# A nanobody interface on the toxin HicA

The nanobody covered a surface of HicA, a toxin from Candidatus Buchananbacteria, made up of an exposed strand, one face of a helix and the loops around them.

Target sequence: MGHYANVKSKKFIRFLKALANKNPDLELSGGGRHPYKLACIHNGESIPIPSGHAEINKHIVKDIKDYLVEWGICSEEYFDNSV

Starting nanobody: EVQLVESGGGLVQPGGSLRLSCTASGMISDRNIMGWYRQAPGNQRELAATIWSSGGLDYADSVKGRFTISRDKNTVYLQMNSLKPEDTAVYYCHLIDYRRGGPQLEYWGQGTQVTVSS

All structures and effects described here were computational: a predicted interface decided each outcome, and nothing was assayed. Each candidate was built on the best design so far, the incumbent, and compared with it. Swaps always refer to the nanobody, and numbering runs sequentially along each chain rather than following an antibody scheme.

## CDR2 and CDR3 along the helix and strand

The first candidate, S54Y+Y98D, sent computed binding sharply down. Nanobody S54 in CDR2 and Y98 in CDR3 had both hydrogen-bonded to D63 on the target helix, and Y98 had also packed against the target's I47, P48 and Y67. The candidate had no reliable pose. An aspartate near acidic D63 could be repelled, and a tyrosine might not fit in the serine's place, but the two effects were not separated.

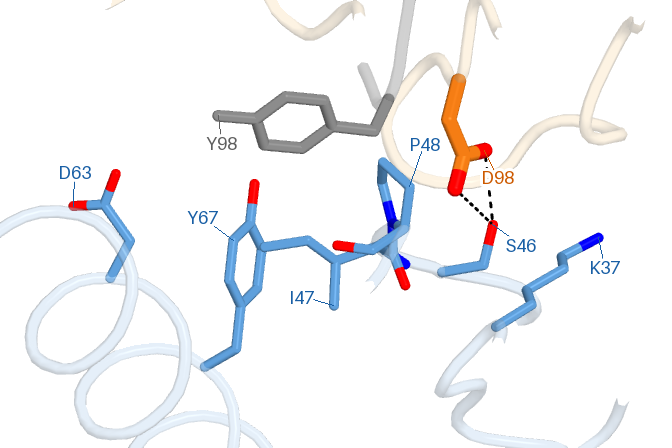
Y98D near target I47, P48, D63 and Y67, with the old side chain gray, the new one orange and target residues blue, as in all close-ups. In every panel, a dashed line is a polar contact in that particular model; a bond that most other predictions lack is treated as absent in the text.

With G56L+L57A, computed binding also fell steeply. These CDR2 residues had only grazed the target around N57 and I60, so lost contacts hardly explained why the model could no longer place the nanobody. Glycine may have allowed a backbone shape or close approach that leucine could not.

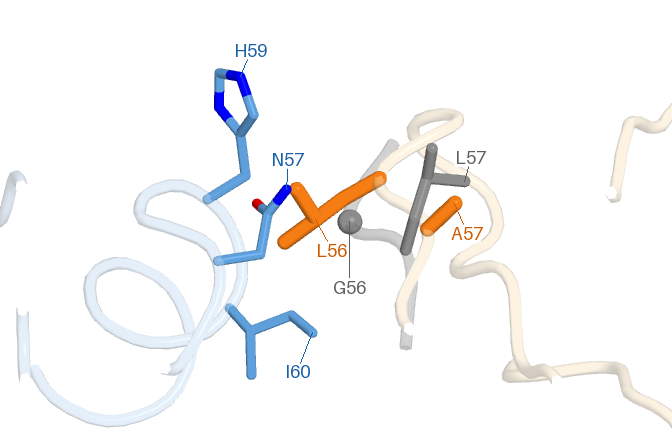
G56L+L57A laid onto the incumbent's pose, beside target N57, H59 and I60.

Y59T+Q104Y raised computed binding and became the incumbent. In CDR3, Q104 had packed on target K37 and hydrogen-bonded to S46. The tyrosine lay across K37, S46, I47 and P48, with a backbone hydrogen bond to S46. Position 59 in CDR2 only brushed target H53 before and after. Elsewhere, nanobody W52 gained packing on target D63, while packing on target R33, P48 and E45 was lost by nanobody Q44, Y98 and R100, respectively. A broad ring covering the strand was the likelier source of the gain, although neither swap was tested alone.

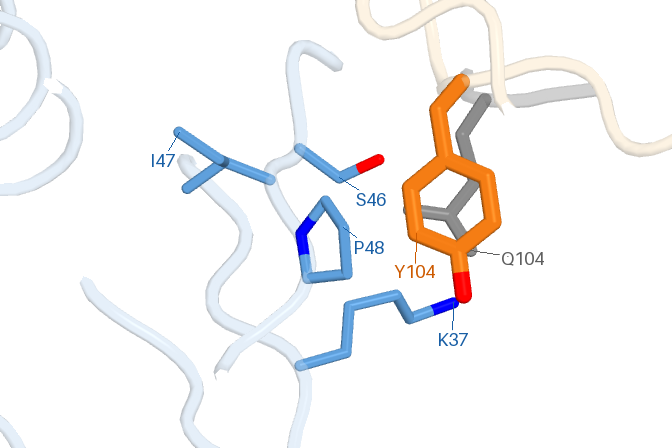
Q104Y against target K37, S46, I47 and P48.

G56S+Y104R produced a large drop in computed binding, and no dependable pose emerged. It replaced the ring on the strand with a positive charge near target K37, a plausible source of repulsion. It also removed the CDR2 glycine, so either swap could have been responsible.

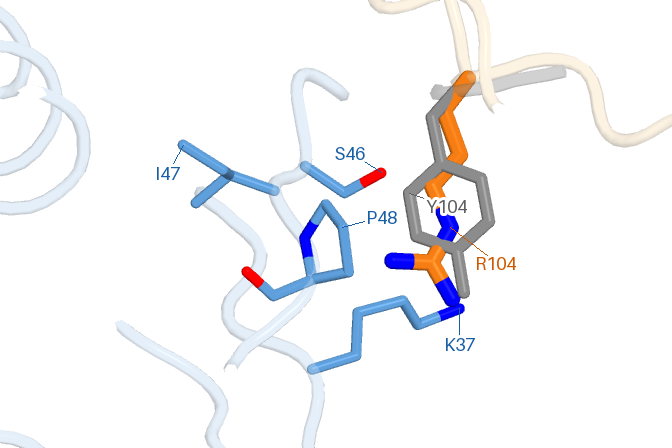
Y104R laid onto the incumbent's pose, near target K37, S46, I47 and P48.

Computed binding went up with Y98M, which was carried forward. The tyrosine had packed on target I47 and Y67 and made hydrogen bonds to D63 and Y67. Methionine gave up those bonds and packed on I47 and P48, suggesting that a flexible nonpolar chain suited this patch better. In CDR1, R31 gained a salt bridge to target E70. Nanobody W52 and D58 lost packing on target P48 and P50, respectively, and R100 lost its salt bridge to target E45.

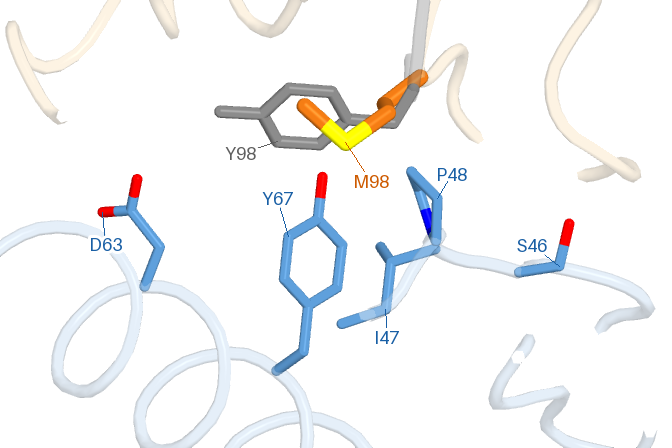
Y98M among target S46, I47, P48, D63 and Y67.

## The strand's approaches and the H53 loop

For I33V+G101A, computed binding went far down. I33 in CDR1 had packed on target P48, and the backbone of G101 in CDR3 had hydrogen-bonded to target E45. Each swap changed only one carbon, yet the pose became uncertain. Valine may have fallen short of the proline, or alanine may have disturbed the CDR3 backbone.

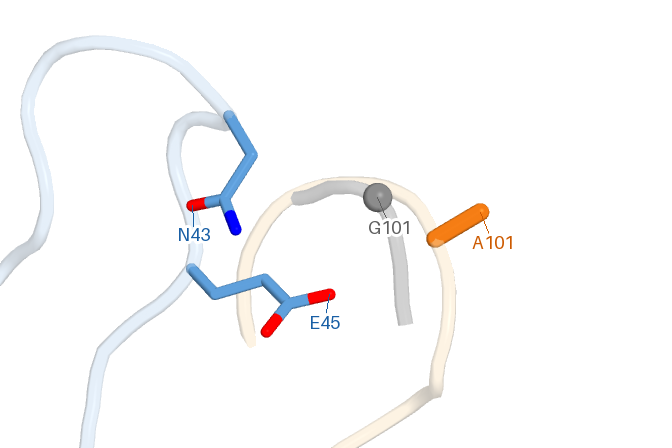
G101A laid onto the incumbent's pose, near target N43 and E45.

D58S left computed binding about level and was not kept. Aspartate and serine alike only skimmed target P50, H53 and I60. Removing the charge apparently achieved little when the replacement was another short polar side chain.

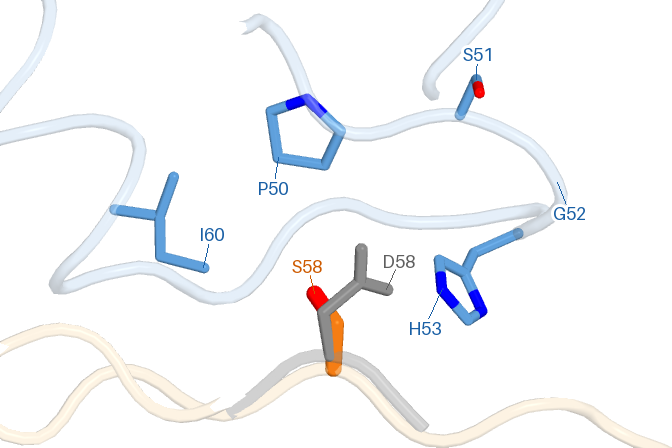
D58S near target P50, H53 and I60.

R100G+G102D lowered computed binding greatly, leaving no trustworthy pose. Nanobody R100 had made only slight contact with target E45, and G102 with the target stretch from N43 to S46. The swaps removed a positive charge and added a negative one near acidic E45. Moving a glycine could also have reshaped CDR3.

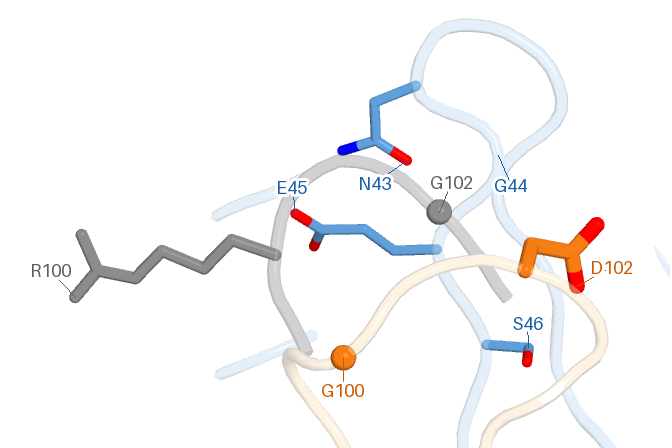
R100G+G102D laid onto the incumbent's pose, beside target N43, G44, E45 and S46.

Under R99E+Y104L, computed binding declined, though the complex could still be modelled. Leucine packed only on target S46, losing the tyrosine's reach to K37, I47 and P48 and its backbone hydrogen bond. Nanobody R99 had grazed target E45, whereas glutamate made no steady contact. M98 lost its packing on target P48, while W52 regained that contact and R100 recovered its salt bridge to target E45. Reduced coverage of the strand offered the clearest explanation, though the charge reversal may have contributed.

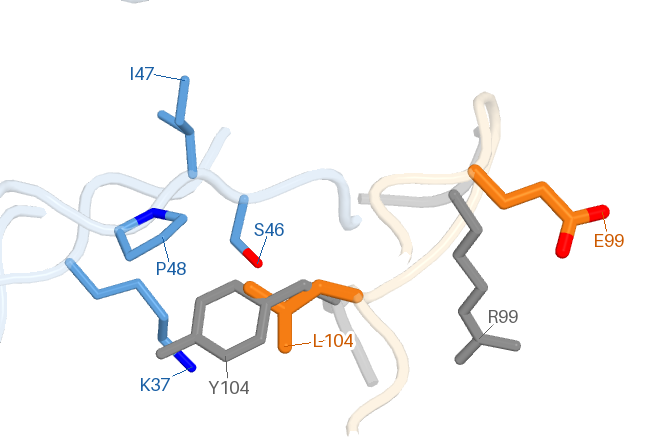
R99E+Y104L, with target K37, S46, I47 and P48.

S54R+G101Q took computed binding down by a wide margin. The swaps altered the nanobody serine bonded to target D63 and the glycine bonded to target E45, and the model found no convincing arrangement. Arginine might have been expected to pair with D63, but either site may have lacked room for a long side chain.

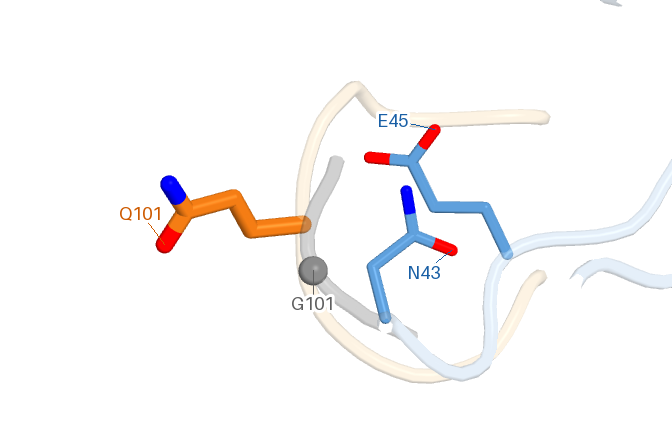
G101Q laid onto the incumbent's pose, near target N43 and E45.

T59R+R100Y made no appreciable difference to computed binding, so the incumbent stayed. By this stage, nanobody position 59 hydrogen-bonded to target H53 through the backbone, and arginine preserved that bond. Position 100 remained at the fringe of target E45, which gained a salt bridge from nanobody R31. Neither swapped side chain appeared to carry much of the interface.

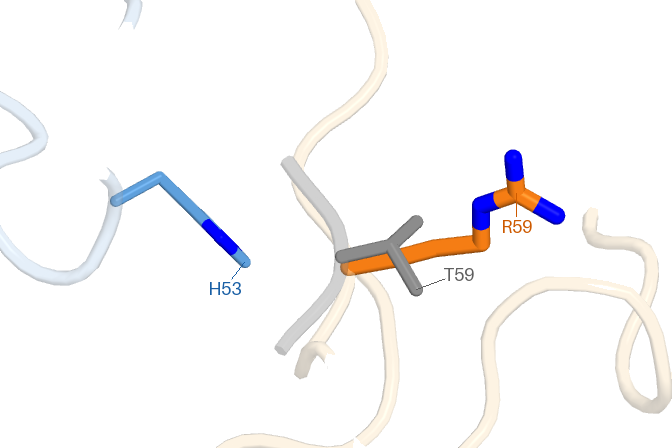
T59R beside target H53.

## CDR2 at the start of the helix, and the central patch

Computed binding held steady with L57R, which was not retained. Both side chains made only glancing contact with target N57 and I60, consistent with a peripheral position able to accept a charge.

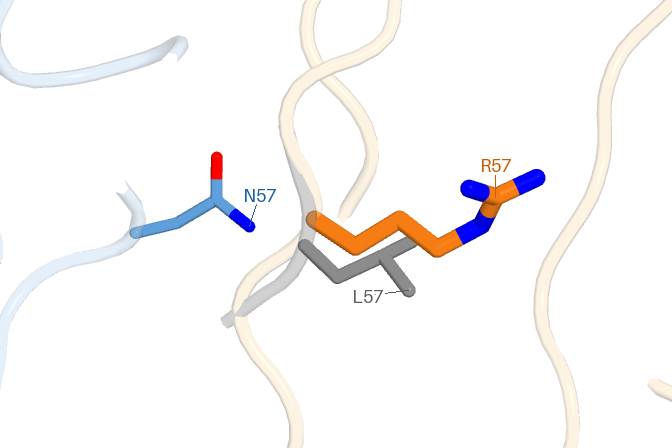
L57R beside target N57.

The candidate L57A+M98F showed a steep fall in computed binding and had no reliable pose. Phenylalanine replaced the methionine packed on target I47 and P48 and may have been too rigid, although tyrosine had been accommodated there earlier. L57A had now appeared in two large losses, so a structural need for a larger side chain at nanobody position 57 could not be excluded.

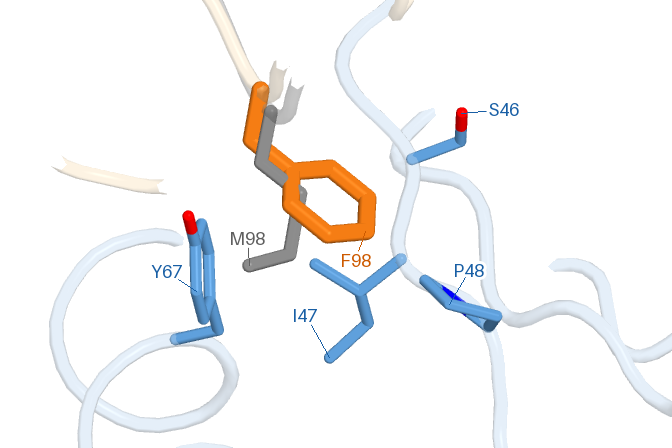
M98F laid onto the incumbent's pose, near target S46, I47, P48 and Y67.

Combining W52F+Y104S drove computed binding far lower. W52 in CDR2 had packed on I60 and D63 of the target helix, while Y104 had covered the strand. Shrinking both probably removed too much contact surface for the model to settle on a pose.

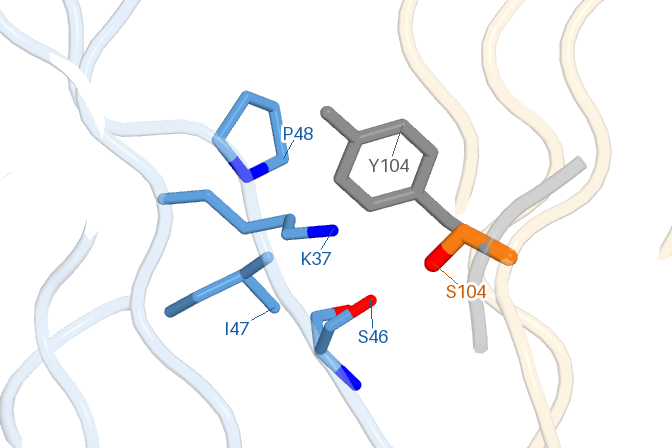
Y104S laid onto the incumbent's pose, near target K37, S46, I47 and P48.

I33T+G56R likewise brought computed binding sharply down, with the nanobody's placement unresolved. Threonine put a shorter, polar side chain where isoleucine had met target P48. Arginine added bulk where glycine had lain beside target N57, H59 and I60. All three replacements of nanobody G56 thus accompanied large losses, though each came with a second swap.

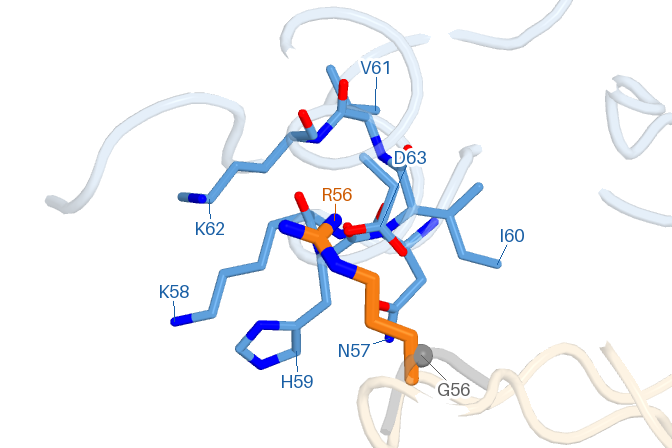
G56R laid onto the incumbent's pose, along the target stretch from N57 to D63.

L57I+D58M increased computed binding and replaced the incumbent. Isoleucine grazed target N57 and I60 much as leucine had. Methionine, however, packed on target P50, H53, I56 and I60, where aspartate had made little contact. Given the neutral result with serine, the gain probably came from a long nonpolar chain reaching this largely hydrophobic patch, although L57I may have helped.

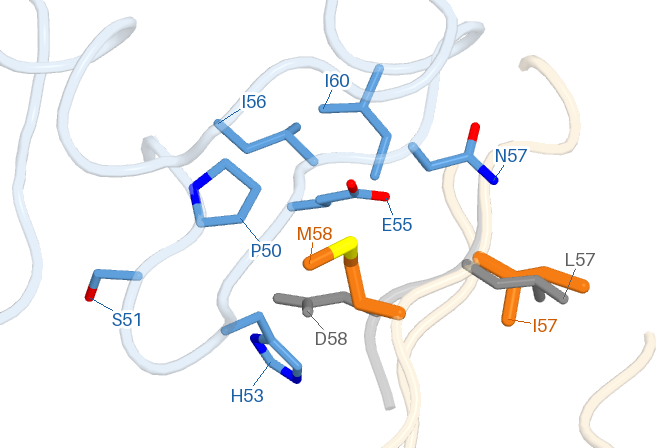
L57I+D58M, with target P50, H53, I56, N57 and I60.

With I57V+Y104P, computed binding dropped heavily and no dependable pose remained. Valine trimmed a residue at the edge of the interface. Proline, the likelier cause, removed the ring covering the target strand. It also restricts the backbone and lacks an amide hydrogen, which could have disrupted the bond to target S46.

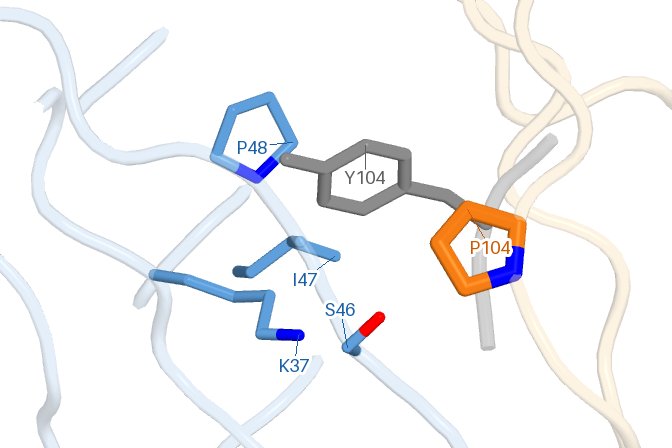
Y104P laid onto the incumbent's pose, near target K37, S46, I47 and P48.

## The whole interface

The best design carried L57I+D58M+Y59T+Y98M+Q104Y. Its computed binding was far above that of the starting nanobody, and its interface was predicted with confidence.

Best design: EVQLVESGGGLVQPGGSLRLSCTASGMISDRNIMGWYRQAPGNQRELAATIWSSGGIMTADSVKGRFTISRDKNTVYLQMNSLKPEDTAVYYCHLIDMRRGGPYLEYWGQGTQVTVSS

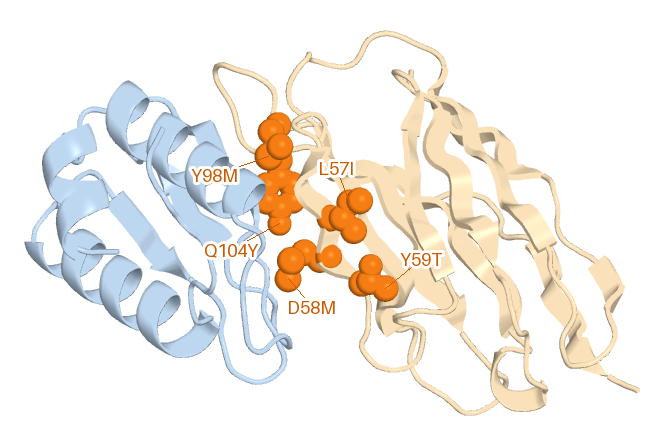
The final complex, with the target pale blue, the nanobody pale orange and side chains that differ from the start shown as orange spheres.

The predictions favored broad nonpolar coverage of this HicA surface. On the nanobody, that meant tyrosine at 104 across the target strand, methionine at 98 on target I47 and P48, and methionine at 58 among target P50, H53, I56 and I60. Only Y98M was shown to help on its own. Nanobody I33 and I96 also packed on target P48, and W52 spanned target P50, I60 and D63.

Polar contacts surrounded this core. Nanobody S54 bonded to target D63, and R31 and R100 paired with target E70, with R31 also packing on Y67. Backbone hydrogen bonds joined nanobody positions 59, 101 and 104 to target H53, E45 and S46, respectively. Positions 57, 59 and 100 tolerated some quite different side chains.

The predictions argued against replacing nanobody G56 or G101, enlarging S54, shrinking I33 or W52, giving up the ring at 104, or adding acidic residues to CDR3. Because these warnings came from paired swaps, they marked likely risks rather than individual causes.